An isoleucine in a loop, flanked by a lysine and a tryptophan, was the landmark of this site on a bacterial NAD(+) diphosphatase. The rest of the surface mixed positively charged arginines with aromatic and other nonpolar side chains, and a minibinder of 64 residues was modelled against it. All structures and binding effects described here were computed, and none was measured.

The target sequence, possibly a single domain of the enzyme: MTDNTYPFDLTRRPPNFFAFGGVDRLAHVRERESWLDELLAQPETRLVPVWRSRNLFADLGNRAIPPTAGFPTVADAGRLVEMARYVVFLGDYQGIAHIGIDLSPLDEETVNLLVGKWGQFSDLREIGPLIERFEGAVMAYARGLMFWHSRHGFCGICGHQTVLAKGGHQRNCSNPDCGASHFPRTDPAVIMLVHDGDRALLGRQKIWPAGMYSTLAGFVEPGESLEEAVAREVFEEAGIEIRDVRYHSSQPWPFPCSLMLGFHAEAKSTTIKIAEDEIDDAQWFSRDEMKNFDAQGKYLPRQISISRRLIEDWLAGDA

The starting binder: KTYTRQDLYDIVNDLLGKYIQEDYVYEIVDYLEEYIAESPNDLSDDDLEVAAEEYAHYRGWLPA

Modelled complex:
């Protein structure tokens, strides 16, 4: 696993899943309209298929070997480009261009027949922990970008259709009297572990499977700093006042379009007053209680989630 | 295409069912029935999956 190192030591912690994949995005070449066609003429260029919010994986279901990304080359699979709804430039990895293709309009039988020799489509959240960091990061990137395109087919200013531009990192209004440019979104959300000595505040949203407890979280509002959003969300959901908000890490979370911004914070108050319309429950749990959640019919989030990282680092004494 | 309620359930459950409780799968199904009824155009399975995912996102579904 030599490719998981931090080339510039940008963070003191190992990165979250889907982050730090080592892709050179080459934003400057997106400006050239011919660039995508030039890359698609190169036989070694890799295709990154997306189908209805799913990614392609080779060797799925084989316990003898771990799954890998289904990134067929243009030489092997270039005809798929002609069937794609969206074609987007993702970047370069170790000298090889990666291009996202959105096959979502195809029905399931057709798409499986077309890609079957390179893998099966599955949910990245299920498979992400089992594949290389680069692969998961590029898959998440493609999935999030394709979702953005599918939601932004029309101009929010004048209502006319938009067209893909700049290698898929922009959509332009087709109305000559408007011409507005539209850019991908990453909806920022804060997510935080609040601690009070040997206990941490965990809650659960009503929508989650029964028994899961995790950190609190919420979207950042216009005009907020991240620290303000952390304090506001904790107070609104659980009635807890906090201090010493400290950035931990961030995670791209394109399920469908979030950027998760993770924090630890200290409680200033301890009496919980839950917002019944926001969450199902919130409690203080000691480290010992969390280590024994199974006995209580409770469980922590999946390993791929930044929330799990926030909890695990605190459990290990790294607050 | 004409979608039965079971068709909508299957779409939502395959997409989101591992991450949310079944009552909320049905909440999204209810939303999709209204979405179809209000749409001037025929909708594909892909259109409905995008609508479901968007609904869950703005309903406040954040990672656990």
């Amino acid at each position: 696993m030599t490719d998981n190192t931090y080339p510039f030591d940008l963070t003191r912690r190992p990165p979250n899943f889907f982050a730090f994949g080592g892709v050179d995005r080459l934003a400057h070449v997106r400006e050239r309209e011919s660039w995508l066609d030039e890359l698609l003429a190169q036989p070694e260029t890799r295709l990154v298929p997306v189908w209805r919010s799913r990614n392609l994986f080779a060797d799925l279901g084989n316990r003898a070997i771990p799954p890998t990304a289904g990134f067929p080359t243009v030489a092997d699979a270039g005809r798929l480009v002609e069937m794609a709804r969206y074609v987007v430039f993702l970047g370069d990895y170790q000298g090889i261009a990666h291009i996202g293709i959105d096959l979502s309009p195809l029905d399931e039988e057709t798409v499986n027949l077309l890609v079957g020799k390179w893998g099966q489509f599955s949910d990245l959240r299920e498979i992400g922990p089992l594949i290389e960091r680069f692969e998961g990061a590029v898959m998440a990137y493609a999935r999030g970008l394709m979702f953005w395109h599918s939601r932004h087919g029309f101009c929010g200013i004048c209502g006319h259709q938009t067209v893909l531009a700049k290698g898929g990192h922009q959509r332009n209004c087709s109305n000559p009297d408007c011409g507005a440019s539209h850019f991908p979104r990453t909806d920022p959300a804060v997510i935080m572990l609040v601690h009070d000595g040997d206990r941490a505040l965990l809650g659960r949203q009503k929508i989650w499977p029964a028994g899961m407890y995790s950190t609190l979280a919420g979207f950042v509002e216009p005009g907020e700093s991240l620290e303000e959003a952390v304090a506001r969300e904790v107070f609104e959901e659980a009635g807890i006042e906090i201090r010493d908000v400290r950035y931990h890490s961030s995670q791209p979370w394109p399920f469908p379009c979030s950027l998760m911004l993770g924090f630890h914070a200290e409680a200033k108050s301890t009496t919980i007053k839950i917002a019944e319309d926001e969450i199902d429950d919130a409690q203080w749990f000691s480290r010992d209680e969390m280590k024994n959640f199974d006995a209580q019919g409770k469980y922590l989030p999946r390993q791929i989630s930044i929330s799990r990282r926030l909890i695990e680092d605190w459990l290990a004494g790294d607050a | 295409k004409t979608y039965t309620r079971q068709d909508l359930y299957d779409i939502v459950n395959d997409l989101l069912g591992k991450y949310i409780q079944e009552d909320y799968v049905y909440e999204i199904v209810d939303y999709l029935e209204e979405y179809i009824a209000e749409s001037p155009n025929d909708l594909s399975d892909d259109d409905l999956e995008v609508a479901a995912e968007e609904y869950a996102h703005y309903r406040g579904w954040l990672p656990a």

In the starting model, binder residues I20, Q21, Y24 and W61 gathered around that isoleucine, target I207. The binder's third helix presented a row of acids, D45, D46, E49, E53 and E54, to target arginines R52, R85, R54, R143 and R151, respectively. From the first helix, binder Y19 hydrogen-bonded to target D123 and E126. Each variant was made from the best design so far and compared with it.

## Variant 1: E54→D

Shortening a glutamate of the binder's third helix, E54→D, was computed to be strongly unfavorable. E54 had rested against target R151 and formed a salt bridge with it, whereas the variant could not be placed reliably on the target. Aspartate has the same charge on a side chain one methylene shorter, so insufficient reach was a plausible cause, though there was no dependable structure to confirm it. E54 was kept.

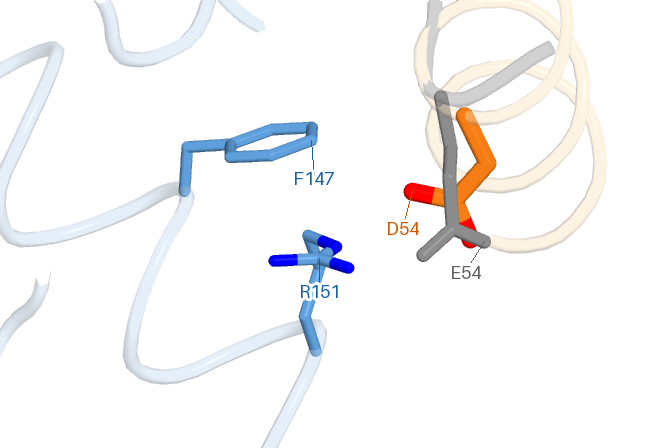
E54→D laid onto the earlier design's pose, with the old side chain in gray, the new one in orange, and target F147 and R151 in blue. In every panel, a dashed line is a polar contact in that particular model; a bond that most other predictions lack is treated as absent in the text.

## Variant 2: I20→L

With I20→L, in the loop after its first helix, the binder was predicted to bind more weakly. Both side chains lay against target I207, so the contacts alone did not explain the loss. Isoleucine branches closer to the backbone than leucine does, and that shape may have suited the loop or its fit to I207 better. The mutation was dropped.

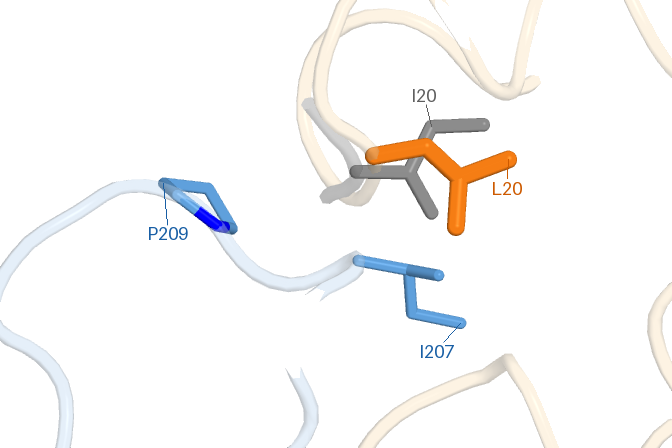
I20→L beside target I207 and P209.

## Variant 3: K18→I

Predicted binding was essentially unchanged by K18→I in the first helix. Isoleucine touched target E126 as the lysine had, while elsewhere binder D46 came against target R52 and binder E54 against target F147. These additions brought no clear benefit, and a positive charge at position 18 appeared dispensable in this design. The best design so far retained K18.

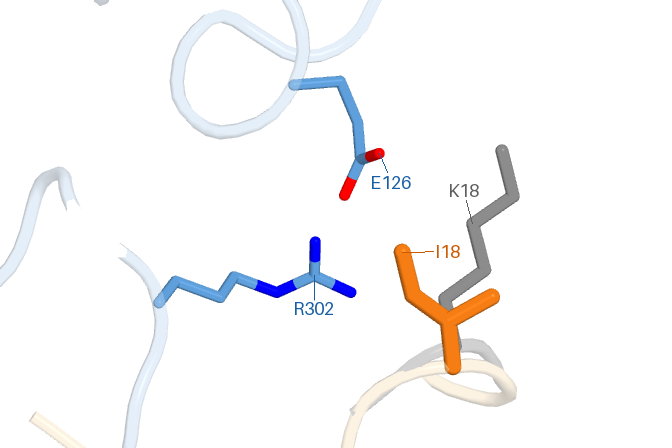
K18→I with target E126 and R302.

## Variant 4: Y24→L

The modelled interface deteriorated with Y24→L in the second helix. Tyrosine had covered target K206 and I207, but leucine reached only I207, and binder I20 lost its own contact with that residue. A broad aromatic ring probably fitted this target loop better than a compact branched chain, and may also have supported the neighboring packing. Tyrosine stayed.

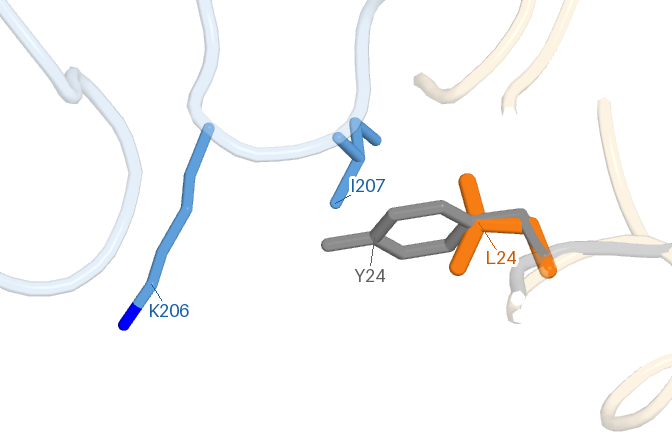
Y24→L next to target K206 and I207.

## Variant 5: E53→I

The third-helix mutation E53→I was predicted to be harmless, though without benefit. Glutamate had made a hydrogen bond to target S53 and a salt bridge to target R143, while lying against target F147 and P256. Isoleucine preserved only the nonpolar contacts. The polar bonds may have done little more than repay the cost of drawing a carboxylate partly out of water, leaving the two residues about even. The mutation was not carried forward.

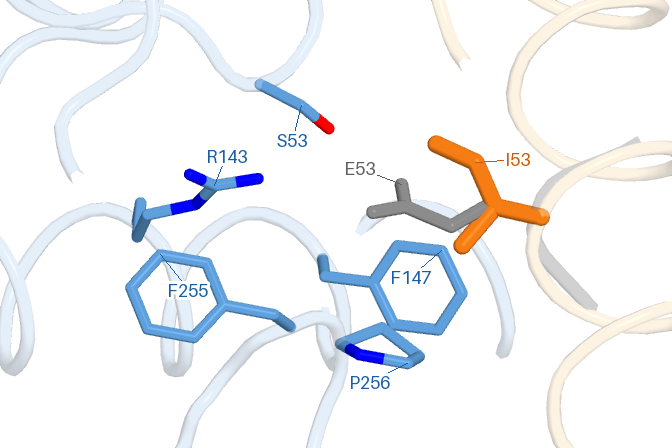
E53→I among target S53, R143, F147, F255 and P256.

## Variant 6: D45→E

Lengthening an acid early in the third helix, D45→E, left predicted binding about the same. Either residue formed a salt bridge with target R52, and in the variant binder D46 also touched that arginine. The flexible arginine side chain could presumably accommodate both lengths. D45 remained in place.

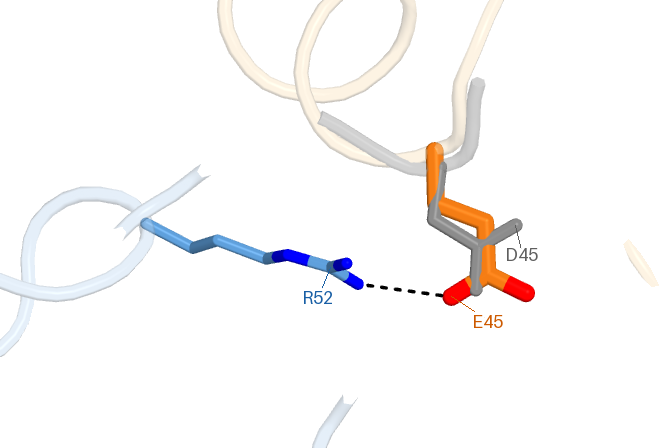
D45→E facing target R52.

## Variant 7: I20→H

Predicted binding was sharply reduced by the loop mutation I20→H. Isoleucine had offered a hydrocarbon surface to target I207, and with histidine no trustworthy arrangement of the complex emerged. A flat, polar imidazole was probably a poor substitute in this nonpolar contact. The variant was set aside.

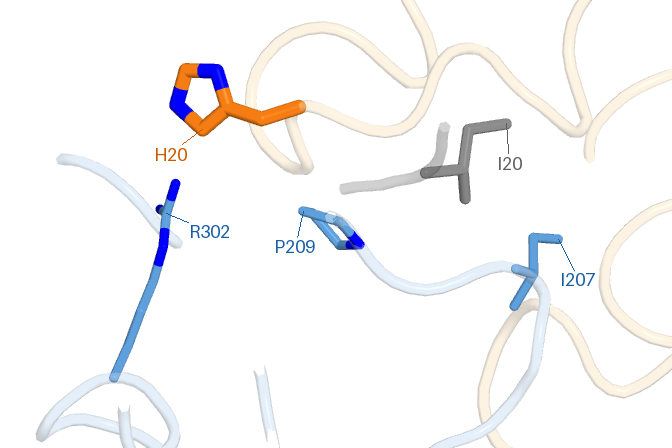
I20→H superimposed on the earlier design's pose, with target I207, P209 and R302.

## Variant 8: I20→R

Arginine at the same position, I20→R, was predicted to be very harmful. Again the binder's placement was too uncertain for new contacts to be read. A long, charged side chain would match target I207 poorly and might also be repelled by the site's arginines. Together with leucine and histidine, the result suggested that both nonpolar character and shape mattered here, and I20 was retained.

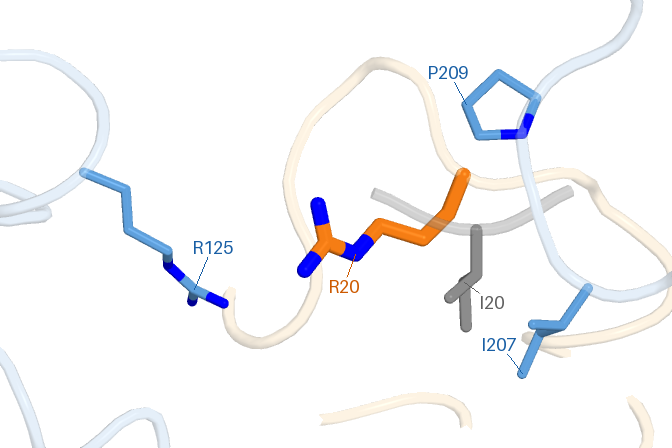
I20→R overlaid on the earlier design's pose, with target R125, I207 and P209.

## Variant 9: D46→W

The variant carrying D46→W in the third helix was predicted to bind more weakly. Aspartate had paired with target R85 and touched target S104. Tryptophan spread across target R52, R85, S104 and S150, but the salt bridge to R85 disappeared, as did the one between binder D45 and target R52. The wider contact apparently could not make up for lost charge pairing on this basic patch. D46 was kept.

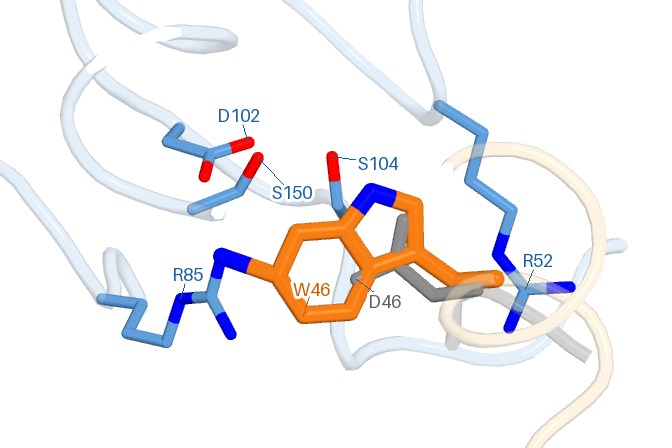
D46→W with target R52, R85, D102, S104 and S150.

## Variant 10: Y58→N

Near the end of the third helix, Y58→N was computed to be favorable. Tyrosine had only grazed target D187, and asparagine made similarly faint contact with target R185, so direct interactions did not account for the gain. Removing a bulky, little-used ring may have let the adjacent segment settle differently. This variant became the best design so far.

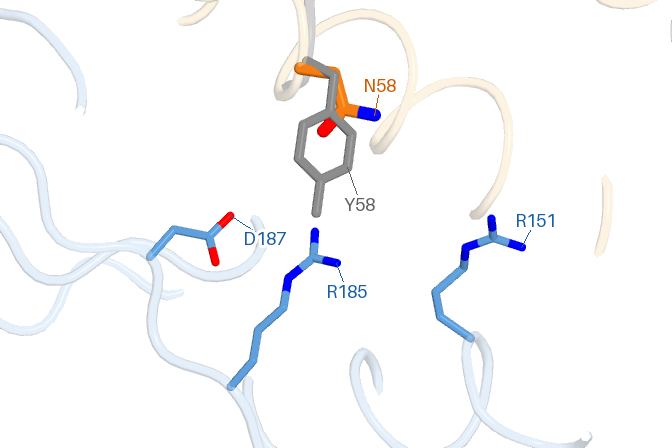
Y58→N near target R151, R185 and D187.

## Variant 11: E53→Q

Predicted binding was improved when E53→Q was added to the design carrying N58. Glutamine gave up the salt bridge to target R143 but kept the hydrogen bond to target S53 and the contact with target P256. It also lay against target F147, which glutamate had no longer touched in the preceding model.

Comparison with E53→I suggested a reason. Isoleucine had shed both the charge and the hydrogen bond for no net change, whereas glutamine could still form the bond without holding a charge beside nonpolar rings. Q53 was carried forward along with N58.

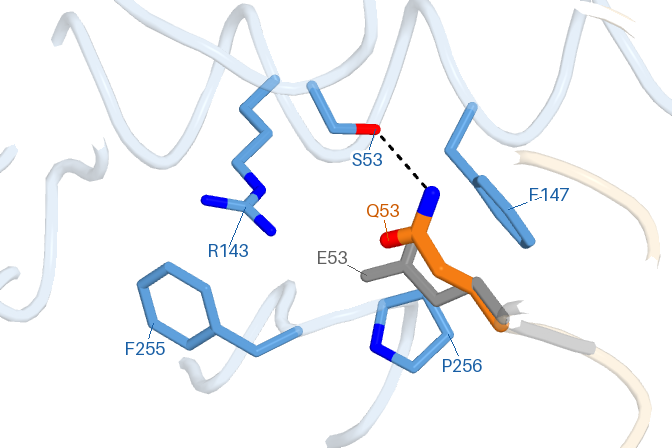
E53→Q surrounded by target S53, R143, F147, F255 and P256.

## Variant 12: Y24→M

In the second helix, Y24→M was computed to be unfavorable. In these models tyrosine and methionine each contacted only target I207, so no lost partner explained the difference. Since leucine had also fallen short, the rigid, flat ring of tyrosine seemed to supply a fit that hydrophobicity alone did not. Y24 stayed.

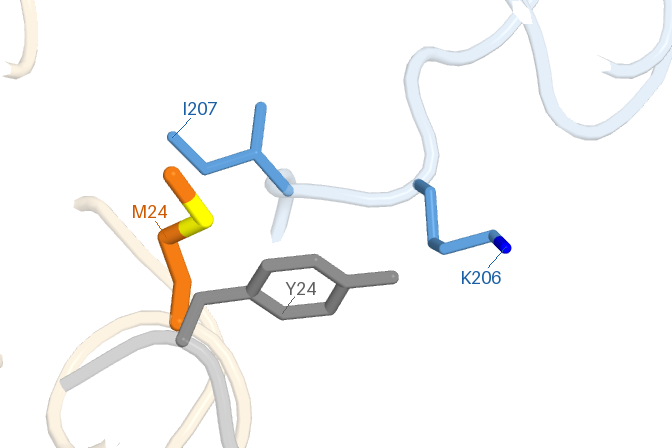
Y24→M alongside target K206 and I207.

## Variant 13: E49→K

A charge reversal in the third helix, E49→K, made the modelled interface deteriorate severely. Lysine still lay against target R52, but the glutamate's salt bridge to target R54 was gone, and binder V50 lost a contact with target R151. Placing a cation beside these arginines probably turned attraction into repulsion. The mutation was discarded.

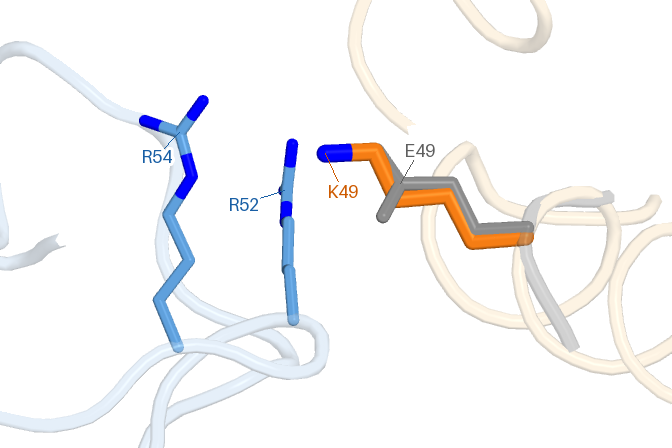
E49→K opposite target R52 and R54.

## Variant 14: P63→F

With P63→F in its C-terminal tail, the binder was predicted to bind more tightly. Proline had rested on target W208 and M212. Phenylalanine instead occupied a largely nonpolar patch on the target's strands, formed by A189, A217, G218, F219 and M260.

The tail's other contacts shifted too. The backbone of binder L62 gained a hydrogen bond to target W253, while that of binder W61 lost one to target W208. Binder A64 gave up its contact with target M260 and a backbone-to-backbone bond with target S307. Burial of the phenyl ring, together with the new bond, probably outweighed those losses. F63 joined Q53 and N58 in the best design so far.

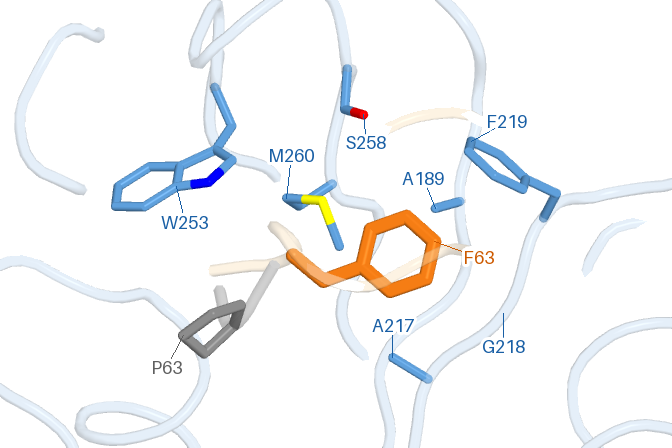
P63→F with target A189, A217, G218, F219, W253, S258 and M260.

## Variant 15: E54→Q

Exchanging acid for amide in the third helix, E54→Q, was computed to be roughly neutral. The salt bridge to target R151 gave way to a hydrogen bond and close packing with the same arginine. Glutamine kept the length without the charge, whereas aspartate, in an earlier background, had kept the charge without the length. Reach therefore seemed the more important property at this position. With no gain, E54 was left in place.

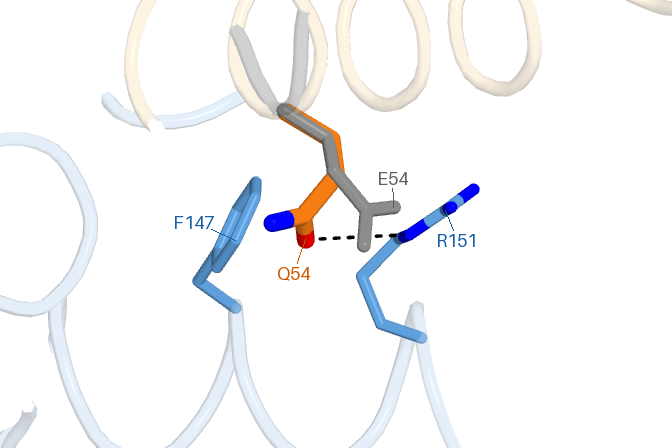
E54→Q beside target F147 and R151.

## Variant 16: Q21→G

Removing a loop side chain, Q21→G, left predicted binding practically unchanged. Glutamine's hydrogen bonds to the backbone of target K206 and W208 vanished, as did its packing against W208 and a bond from the backbone of binder G60 to target Q205. The main-chain hydrogen bond to target I207 survived. The lost bonds may have been worth little in competition with water, or glycine's conformational freedom may have compensated. Q21 was retained.

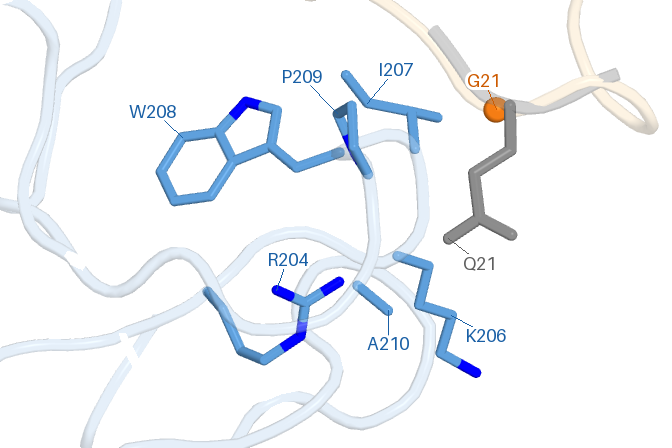
Q21→G with target R204, K206, I207, W208, P209 and A210.

## The resulting design

The best design overall was variant 14, which combined E53→Q, Y58→N and P63→F. It was predicted to bind far more tightly than the starting binder, and its interface was modelled with confidence.

Its sequence: KTYTRQDLYDIVNDLLGKYIQEDYVYEIVDYLEEYIAESPNDLSDDDLEVAAQEYAHNRGWLFA

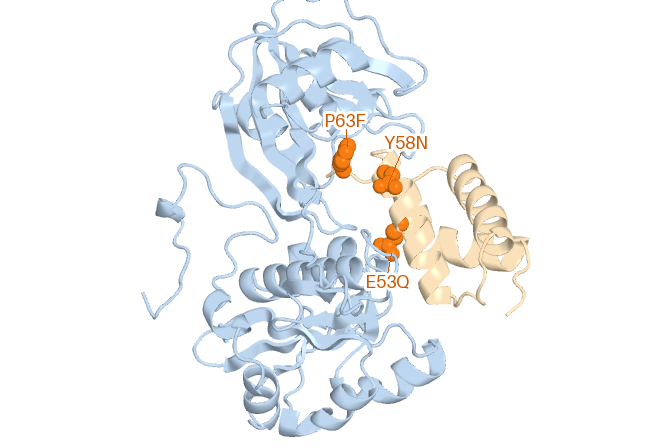
The whole final complex, with the target in pale blue, the binder in pale orange, and the side chains that differ from the start as orange spheres.

## What the target asked of a binder

Around target I207, the predictions favored particular shapes: a β-branched isoleucine at binder position 20 and an aromatic tyrosine at 24. Position 21 kept its backbone hydrogen bond even without a side chain. In the tail, they favored phenylalanine at 63, set against the nonpolar patch around target F219 and M260. Asparagine was preferred to tyrosine at 58, for reasons the contacts left unclear.

Along the third helix, the predictions favored acids at binder positions 46 and 49, facing target R85 and R54, and accepted either acid at 45. Position 53 did best with a neutral amide that could both hydrogen-bond and pack, while position 54 accepted glutamate or glutamine, each long enough to engage target R151. Binder Y19, V50, H57 and W61 also lined the interface but were never varied, so their preferences remained unknown.

The changes to avoid, as predicted, were polar or charged residues at binder position 20 (even leucine fell short), aliphatic replacements at 24, tryptophan in place of the acid at 46, a positive charge at 49 and a shortened side chain at 54.